User: The target is N-alpha-acetyltransferase 20: MQYLAHWPEYFQIAESPQGHVMGYIMGKAEGNSDNWHGHVTALSVAPEYRKLGLAAKLMNTLEEVSERKRCFFVDLFVRVSNQVAVDIYRKLGYTIYRVVLEYYAGEKDEDAYDMRKALSRDVDGKSVIPLQHPVRPEDLE
The starting design is an 88-residue minibinder: DEELSPEEKAELQRLGEAFARYLRNSRELHYGGFVLPGFSFTETAYVDAAAVAVAEEGVESLSPEQQRFALRSLRKLAESPEYAKHFR

Predicted starting complex, target first:
């Protein structure tokens, strides 16, 4: 279903030759000044297309968009219990920047990792120096 | 192939904005096959894409065919037990 319509540049879909969606990524650019960054909202890969490096390719595409927009870093939030996703993001160069307390509501609230990867504009890597203390959701910048 | 009415376009704008807000704030899947109830993976990808496009660029950023697909899909989600609360 790739017609003439454009998706927003932060929405990227990978299709098989047969026209089935293999995976997609969604994000945005946000922040101001030295907090100008790309954000990964969702990364989804169909089960039958896993282990083909697609997650890495989709993430790289979003990082390239973020580089063109002169972002300092890319970030994402993920449940601390989602170790599979955490491990994947670590392999892609993301590090835990901070913990966000009770970011996910539920039967029992759950913390998030705020994971970041510095982009070329962050020459000194200042955006990814881990913070010492957890933060509350209402204190996110 | 027929254009949505102005009222239907306004509804699509509202539903798309609501679902994009849900996707932005409550997305649980980081590396996994996220599939909406009653949709294929491919359909899910295009519902997500359409909602984001509506929220960021407006209904007119979609072709008439995409507008009809998105409106039908978002209505179905708004009526579903799993997602209705995200559209109020």
């Amino acid at each position: 279903m790739q017609y003439l319509a454009h998706w927003p540049e932060y929405f990227q879909i990978a299709e098989s030759p047969q026209g089935h969606v293999m995976g997609y990524i969604m994000g945005k650019a946000e922040g101001n000044s030295d907090n100008w960054h790309g954000h990964v909202t969702a990364l989804s890969v169909a089960p039958e297309y896993r282990k083909l490096g697609l997650a890495a390719k989709l993430m790289n595409t979003l990082e390239e968009v973020s580089e063109r927009k002169r972002c300092f870093f890319v970030d994402l939030f993920v449940r601390v219990s989602n170790q599979v996703a955490v491990d994947i993001y670590r392999k892609l160069g993301y590090t835990i920047y901070r913990v966000v307390l009770e970011y996910y509501a539920g039967e029992k609230d759950e913390d998030a990792y705020d994971m970041r990867k510095a982009l070329s504009r962050d020459v000194d890597g200042k955006s990814v120096i881990p913070l010492q203390h957890p933060v509350r959701p209402e204190d996110l910048e | 192939d027929e254009e949505l009415s102005p009222e239907e376009k306004a509804e699509l704008q509202r539903l798309g904005e609501a679902f994009a807000r849900y996707l932005r704030n409550s997305r649980e899947l980081h590396y996994g096959g996220f599939v909406l109830p009653g949709f294929s993976f491919t359909e899910t990808a295009y519902v997500d894409a359409a909602a984001v496009a509506v929220a960021e660029e407006g209904v007119e950023s979609l072709s008439p065919e995409q507008q009809r697909f998105a409106l039908r899909s978002l209505r179905k989600l708004a009526e579903s037990p799993e997602y209705a609360k995200h559209f109020r």
How does it sit on the target?

Advisor: Every structure and outcome here is computed, with nothing measured. The binder's second helix lays F41, A45, Y46 and A49 across a largely hydrophobic surface that includes target W7, F11, I13, V21 and Y24. A binder loop also runs along target L43 to V45, pairing backbones through its Y31 and G33. Each round mutates the incumbent, the best design so far.

User: What does L23H+R27Y+E57W do?

Advisor: Binder L23 rests on target M26, binder R27 has no lasting partner, and binder E57 grazes target P8. The variant comes out far behind in the prediction. The tyrosine reaches target R79 and the tryptophan covers P8, but the histidine loses M26. Losing that hydrophobic contact may matter, though no mutation is isolated.

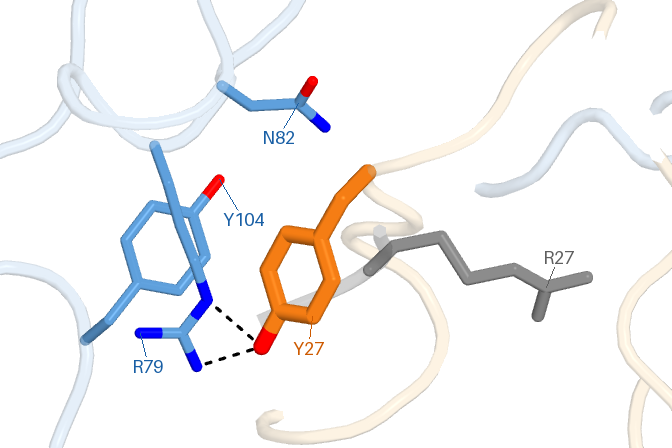
R27Y near target R79, N82 and Y104, with the old binder overlaid on the new pose, the old side chain gray, the new one orange and target residues blue. The close-ups each come from a single predicted structure, whose polar contacts are dashed; the text counts only contacts that most of the models share.

User: And Y31K+Y46V+E56S?

Advisor: Binder Y31 lies against target V45, R50 and I88. Binder Y46 touches target W7, I13 and V21 and hydrogen-bonds to E15, while binder E56 meets target P8. The result is far inferior by the score, with no reliable placement. Removing two well-embedded aromatic rings is the likely cause.

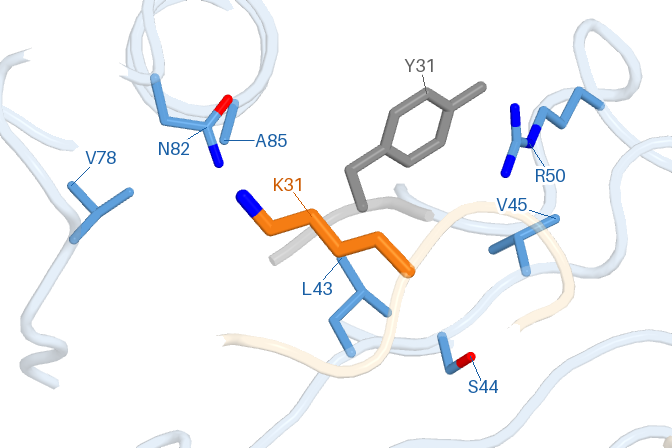
Y31K, overlaid on the earlier pose, near target L43, V45 and R50.

User: What about H30E alone?

Advisor: Binder H30 hydrogen-bonds to the backbone of target F77. The mutant comes out behind. Glutamate only brushes target L43 and S44, and binder Y31 loses its backbone pairing. Unlike histidine, charged glutamate cannot donate a side-chain hydrogen bond, which may unsettle the loop.

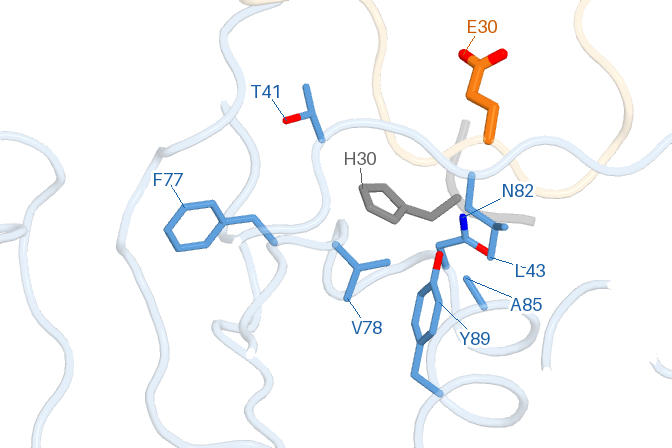
H30E with target T41, L43 and F77.

User: How does L29V+Y31F+Q66S fare?

Advisor: Binder L29 skims target A42 and L43, binder Y31 pairs with the target L43 backbone, and binder Q66 skims target A5 and W7. By the score, this is inferior. Valine makes little contact and serine none that lasts. Phenylalanine settles among target L43, A85, I88 and Y89 without the original backbone pairing, a possible cost.

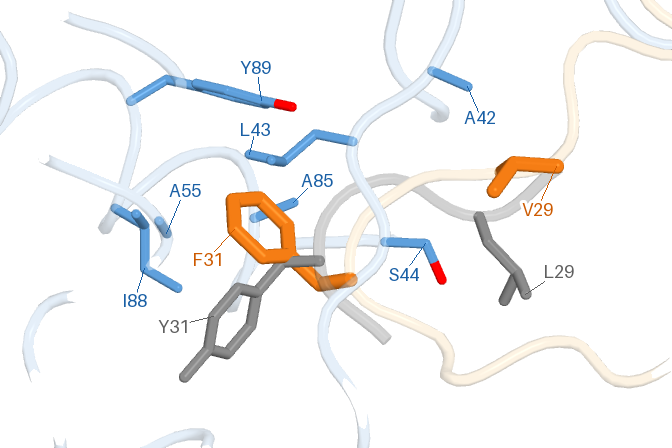
Y31F and L29V with target A42, L43, I88 and Y89.

User: What happens with T42D?

Advisor: Binder T42 touches target V21 and hydrogen-bonds to its backbone. Aspartate comes out ahead in the prediction, so T42D enters the incumbent. It keeps both interactions and adds contact and a hydrogen bond with target H20. A carboxylate is a good acceptor for histidine, which probably explains the gain.

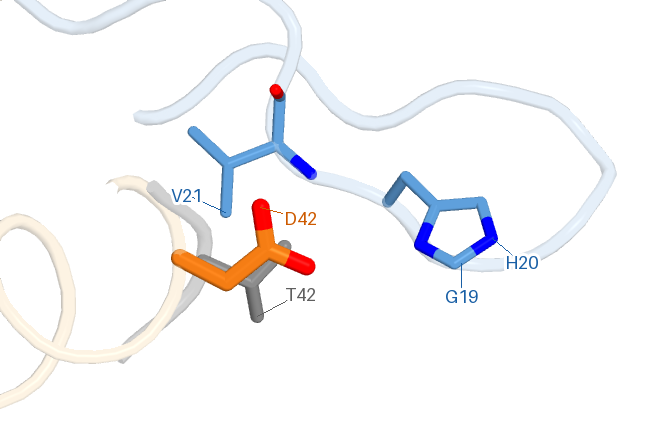
T42D with target G19, H20 and V21.

User: And A45M?

Advisor: Binder A45 nestles against target V21 and Y24. Methionine is inferior by the score. It also reaches target F11 and I13, but the binder shifts, losing its contact with target M26 and hydrogen bonds to target H20 and S44. The extra bulk seems to displace the helix.

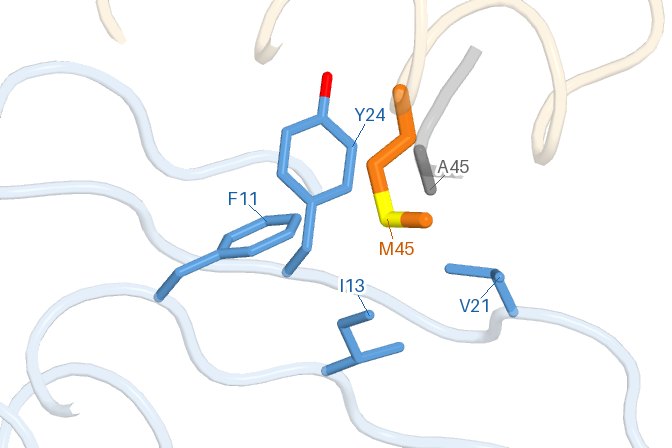
A45M with target F11, I13, V21 and Y24.

User: What does L29T change?

Advisor: In the incumbent, binder L29 touches target A42 and pairs backbones with target L43. The prediction is about level, so leucine stays. Threonine touches target V40 and A42 and bonds to the F77 backbone, while binder H30 takes over the pairing and binder G32 loses its bond to target S44. These exchanges apparently cancel.

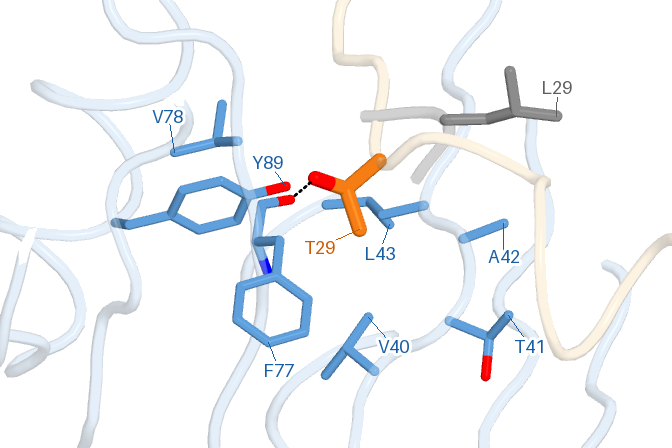
L29T with target V40, A42 and F77.

User: How about R27N+D42S+A53V?

Advisor: Binder R27 lacks a stable partner, binder D42 engages target H20 and V21, and binder A53 meets target W7 and P8. This combination falls far behind. Asparagine bonds to target H39, Y103 and Y104, but binder H30 and Y31 lose their earlier hydrogen bonds. Serine retains only contact with target V21, and valine only with target P8. Any of these losses could contribute.

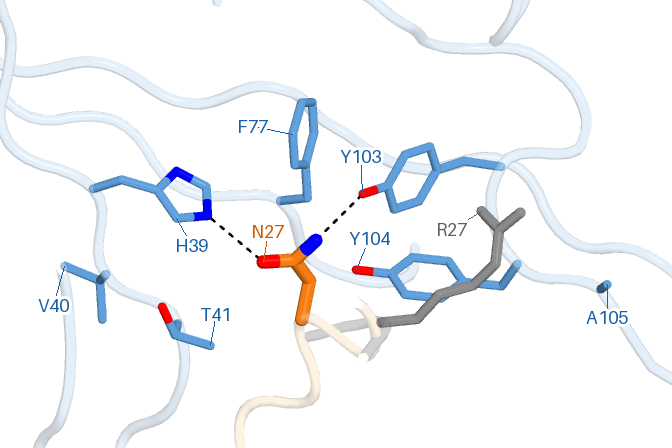
R27N with target H39, F77, Y103 and Y104.

User: And R27L by itself?

Advisor: Binder R27 again starts without a persistent contact. Leucine is far inferior by the score. It leans on target F77 and makes a backbone bond to target Y104, while binder H30 and Y31 lose the same bonds as in the previous round. A hydrophobic side chain seeking cover may pull the loop out of register, so even a seemingly idle position can matter.

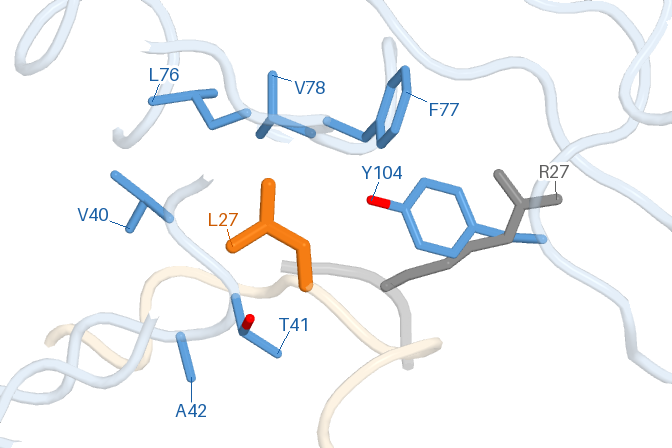
R27L near target F77 and Y104, with the old binder overlaid on the new pose.

User: What comes of E28D?

Advisor: Binder E28 now only brushes the target, around H39, F77 and Y104. The score is essentially unchanged, and the incumbent stands. The shorter aspartate holds no lasting contact, suggesting there is little to lose here.

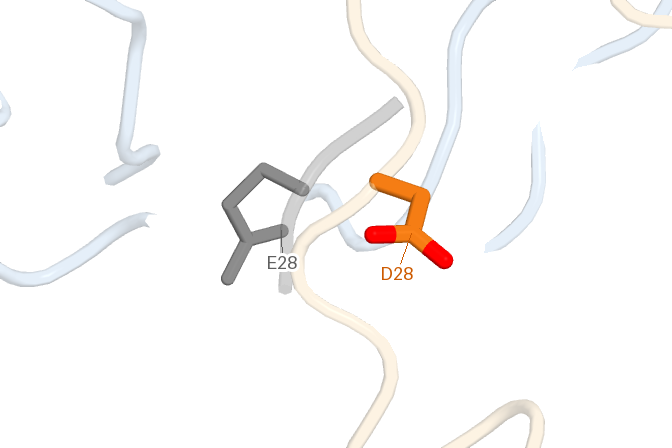
E28D, with the old binder overlaid on the new pose and no target residue near enough to draw.

User: What about L29T+D48S+E65R?

Advisor: Binder L29 meets target A42 and L43, binder D48 touches target F11 and hydrogen-bonds to Y24, and binder E65 has no regular partner. The trio is superior by the score and is carried forward. Threonine bonds to the backbones of target T41 and F77, serine keeps F11 but drops Y24, and arginine stays unengaged. Binder R27 and G32 gain backbone bonds to target Y104 and R50, although some contacts go, including binder D42's bond to target H20. A better-seated loop may help, but L29T alone is neutral, so no single mutation earns the credit.

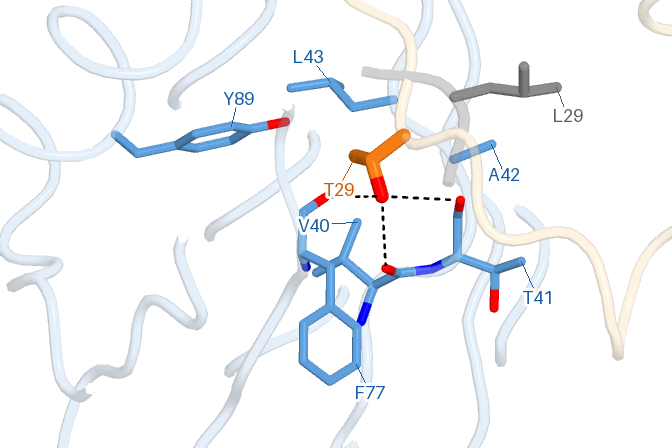
L29T with target T41, A42 and F77.

User: How does L23M+A45E+L62Y do?

Advisor: Binder L23 touches target M26, binder A45 faces target V21 and Y24, and binder L62 rests on target W7. The prediction puts this far behind, without a dependable binding position. Forcing a larger, charged group into alanine's snug hydrophobic site is a plausible cause, though the other mutations may contribute.

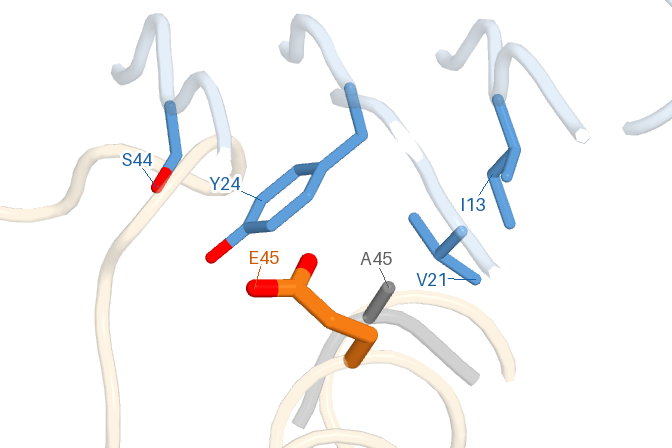
A45E, overlaid on the earlier pose, near target I13, V21 and Y24.

User: And A45L?

Advisor: This replaces the same alanine against target V21 and Y24. It is far inferior by the score, and the binder cannot be placed with confidence. Since hydrophobic leucine and methionine both lose ground, size appears to be the constraint.

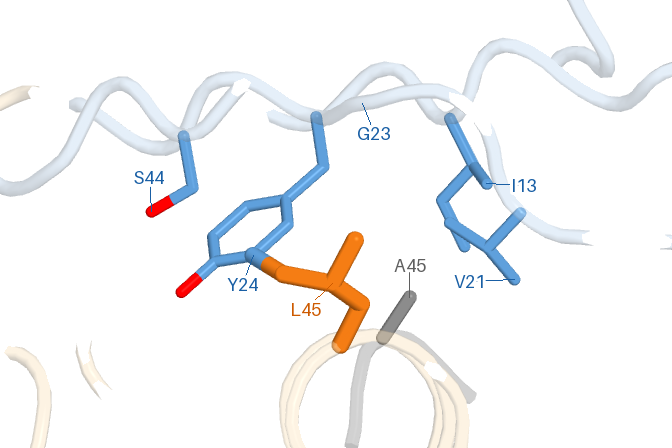
A45L with target I13, V21, G23 and Y24.

User: What does H30N+Y46D+E57A give?

Advisor: Binder H30 now pairs backbones with target S44, binder Y46 engages target I13, V21 and E15, and binder E57 grazes target P8. The variant lands far behind, with no trustworthy arrangement. Y46D is the natural suspect, since it removes a ring and would put negative charge near target E15, but this round does not isolate it.

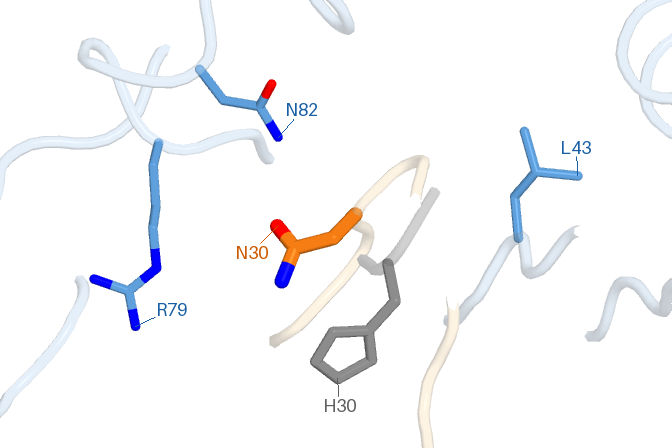
H30N with target L43, R79 and N82.

User: How about E28L?

Advisor: In this incumbent, binder E28 forms a salt bridge with target R79 and touches target Y104. The two designs roughly tie, and glutamate remains. Leucine moves onto target A42, which binder T29 gives up, and nearby hydrogen bonds rearrange. The salt bridge therefore looks dispensable.

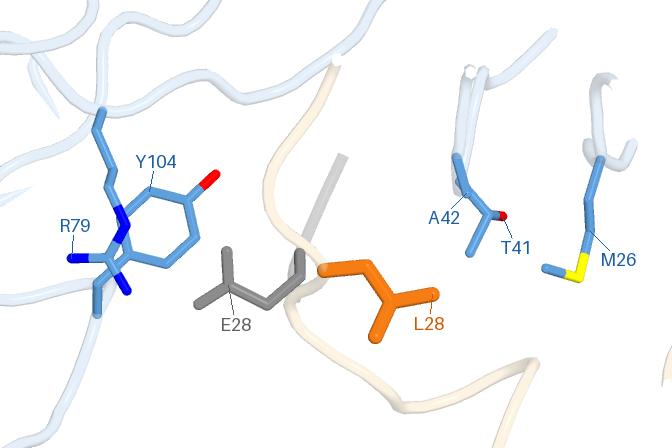
E28L with target A42, R79 and Y104.

User: And T29S?

Advisor: Binder T29 bonds to the backbones of target T41 and F77 and touches target A42. Serine comes out about even, leaving the incumbent in place. It merely skims target L43, and the contacts do not explain why that costs so little.

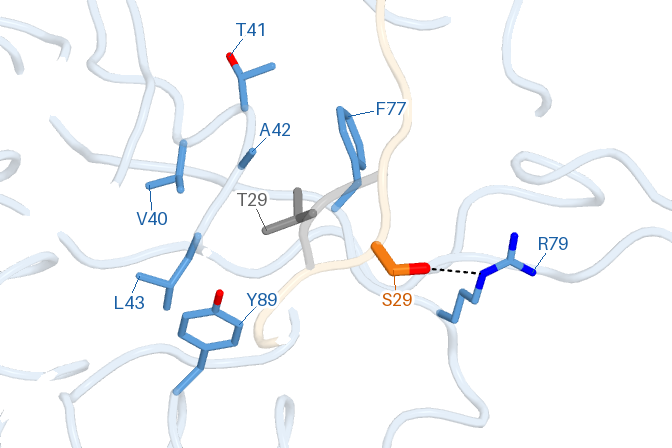
T29S with target T41, A42, L43 and F77.

User: What happens with F41M?

Advisor: Binder F41 spreads over target V21, G23, Y24 and S44 to A46. The score hardly moves, so phenylalanine is kept. Methionine covers the same patch except G23, while binder D42 regains its bond to target H20 and binder E28 loses its salt bridge. A flexible hydrophobic chain can apparently stand in for the ring.

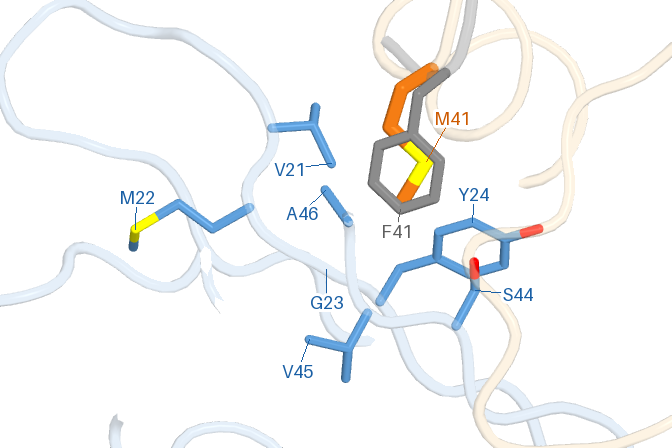
F41M with target V21, Y24, V45 and A46.

User: And S48M?

Advisor: Binder S48 touches only target F11. Methionine comes out ahead in the prediction and joins the incumbent. It spans target F11, Y24 and M26, probably covering an aromatic and sulfur-containing patch that serine is too short and polar to fill.

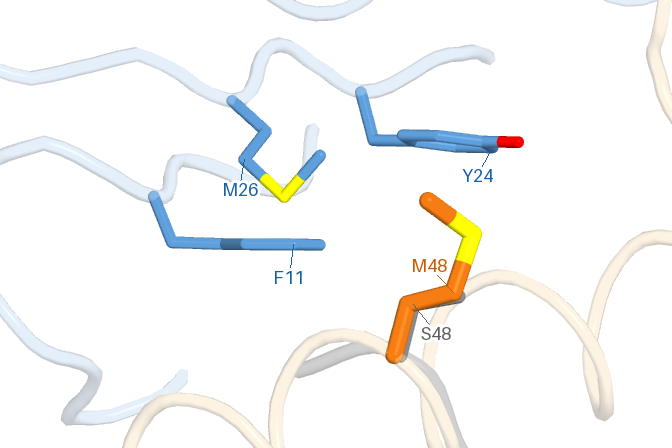
S48M with target F11, Y24 and M26.

User: Which design is best overall?

Advisor: It carries L29T+T42D+D48M+E65R, is far superior to the start by the score, and has a confidently predicted interface. Its sequence is: DEELSPEEKAELQRLGEAFARYLRNSRETHYGGFVLPGFSFDETAYVMAAAVAVAEEGVESLSPRQQRFALRSLRKLAESPEYAKHFR

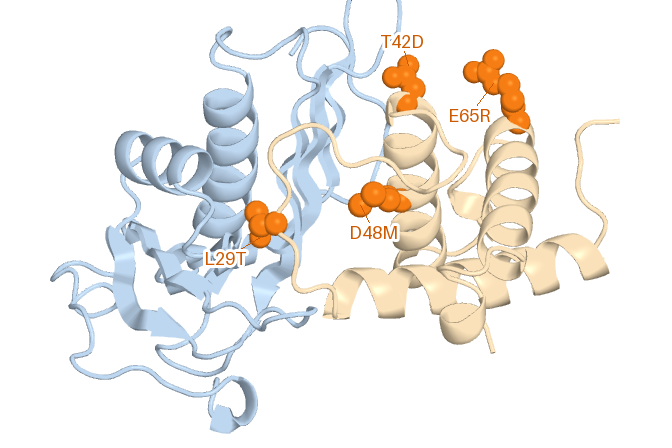
The final complex, with the target pale blue, the binder pale orange and side chains that differ from the start as orange spheres.

User: What does this target want from a binder?

Advisor: The predictions favor a closely fitting helix beside a loop held by backbone hydrogen bonds. On the binder helix, they favor phenylalanine or methionine at 41, aspartate at 42 beside target H20 and V21, and methionine at 48 across target F11, Y24 and M26. Position 45 does best as alanine, with every larger replacement tried falling behind. Binder Y31 and Y46 look like aromatic anchors, though the evidence comes from combined mutations.

In the binder loop, the predictions favor keeping R27, H30 and the pairing with target L43 to V45, while positions 28 and 29 tolerate some variation. They argue against bulk at 45, glutamate at 30, and new contacts at 27 that come at the expense of the loop's existing hydrogen bonds.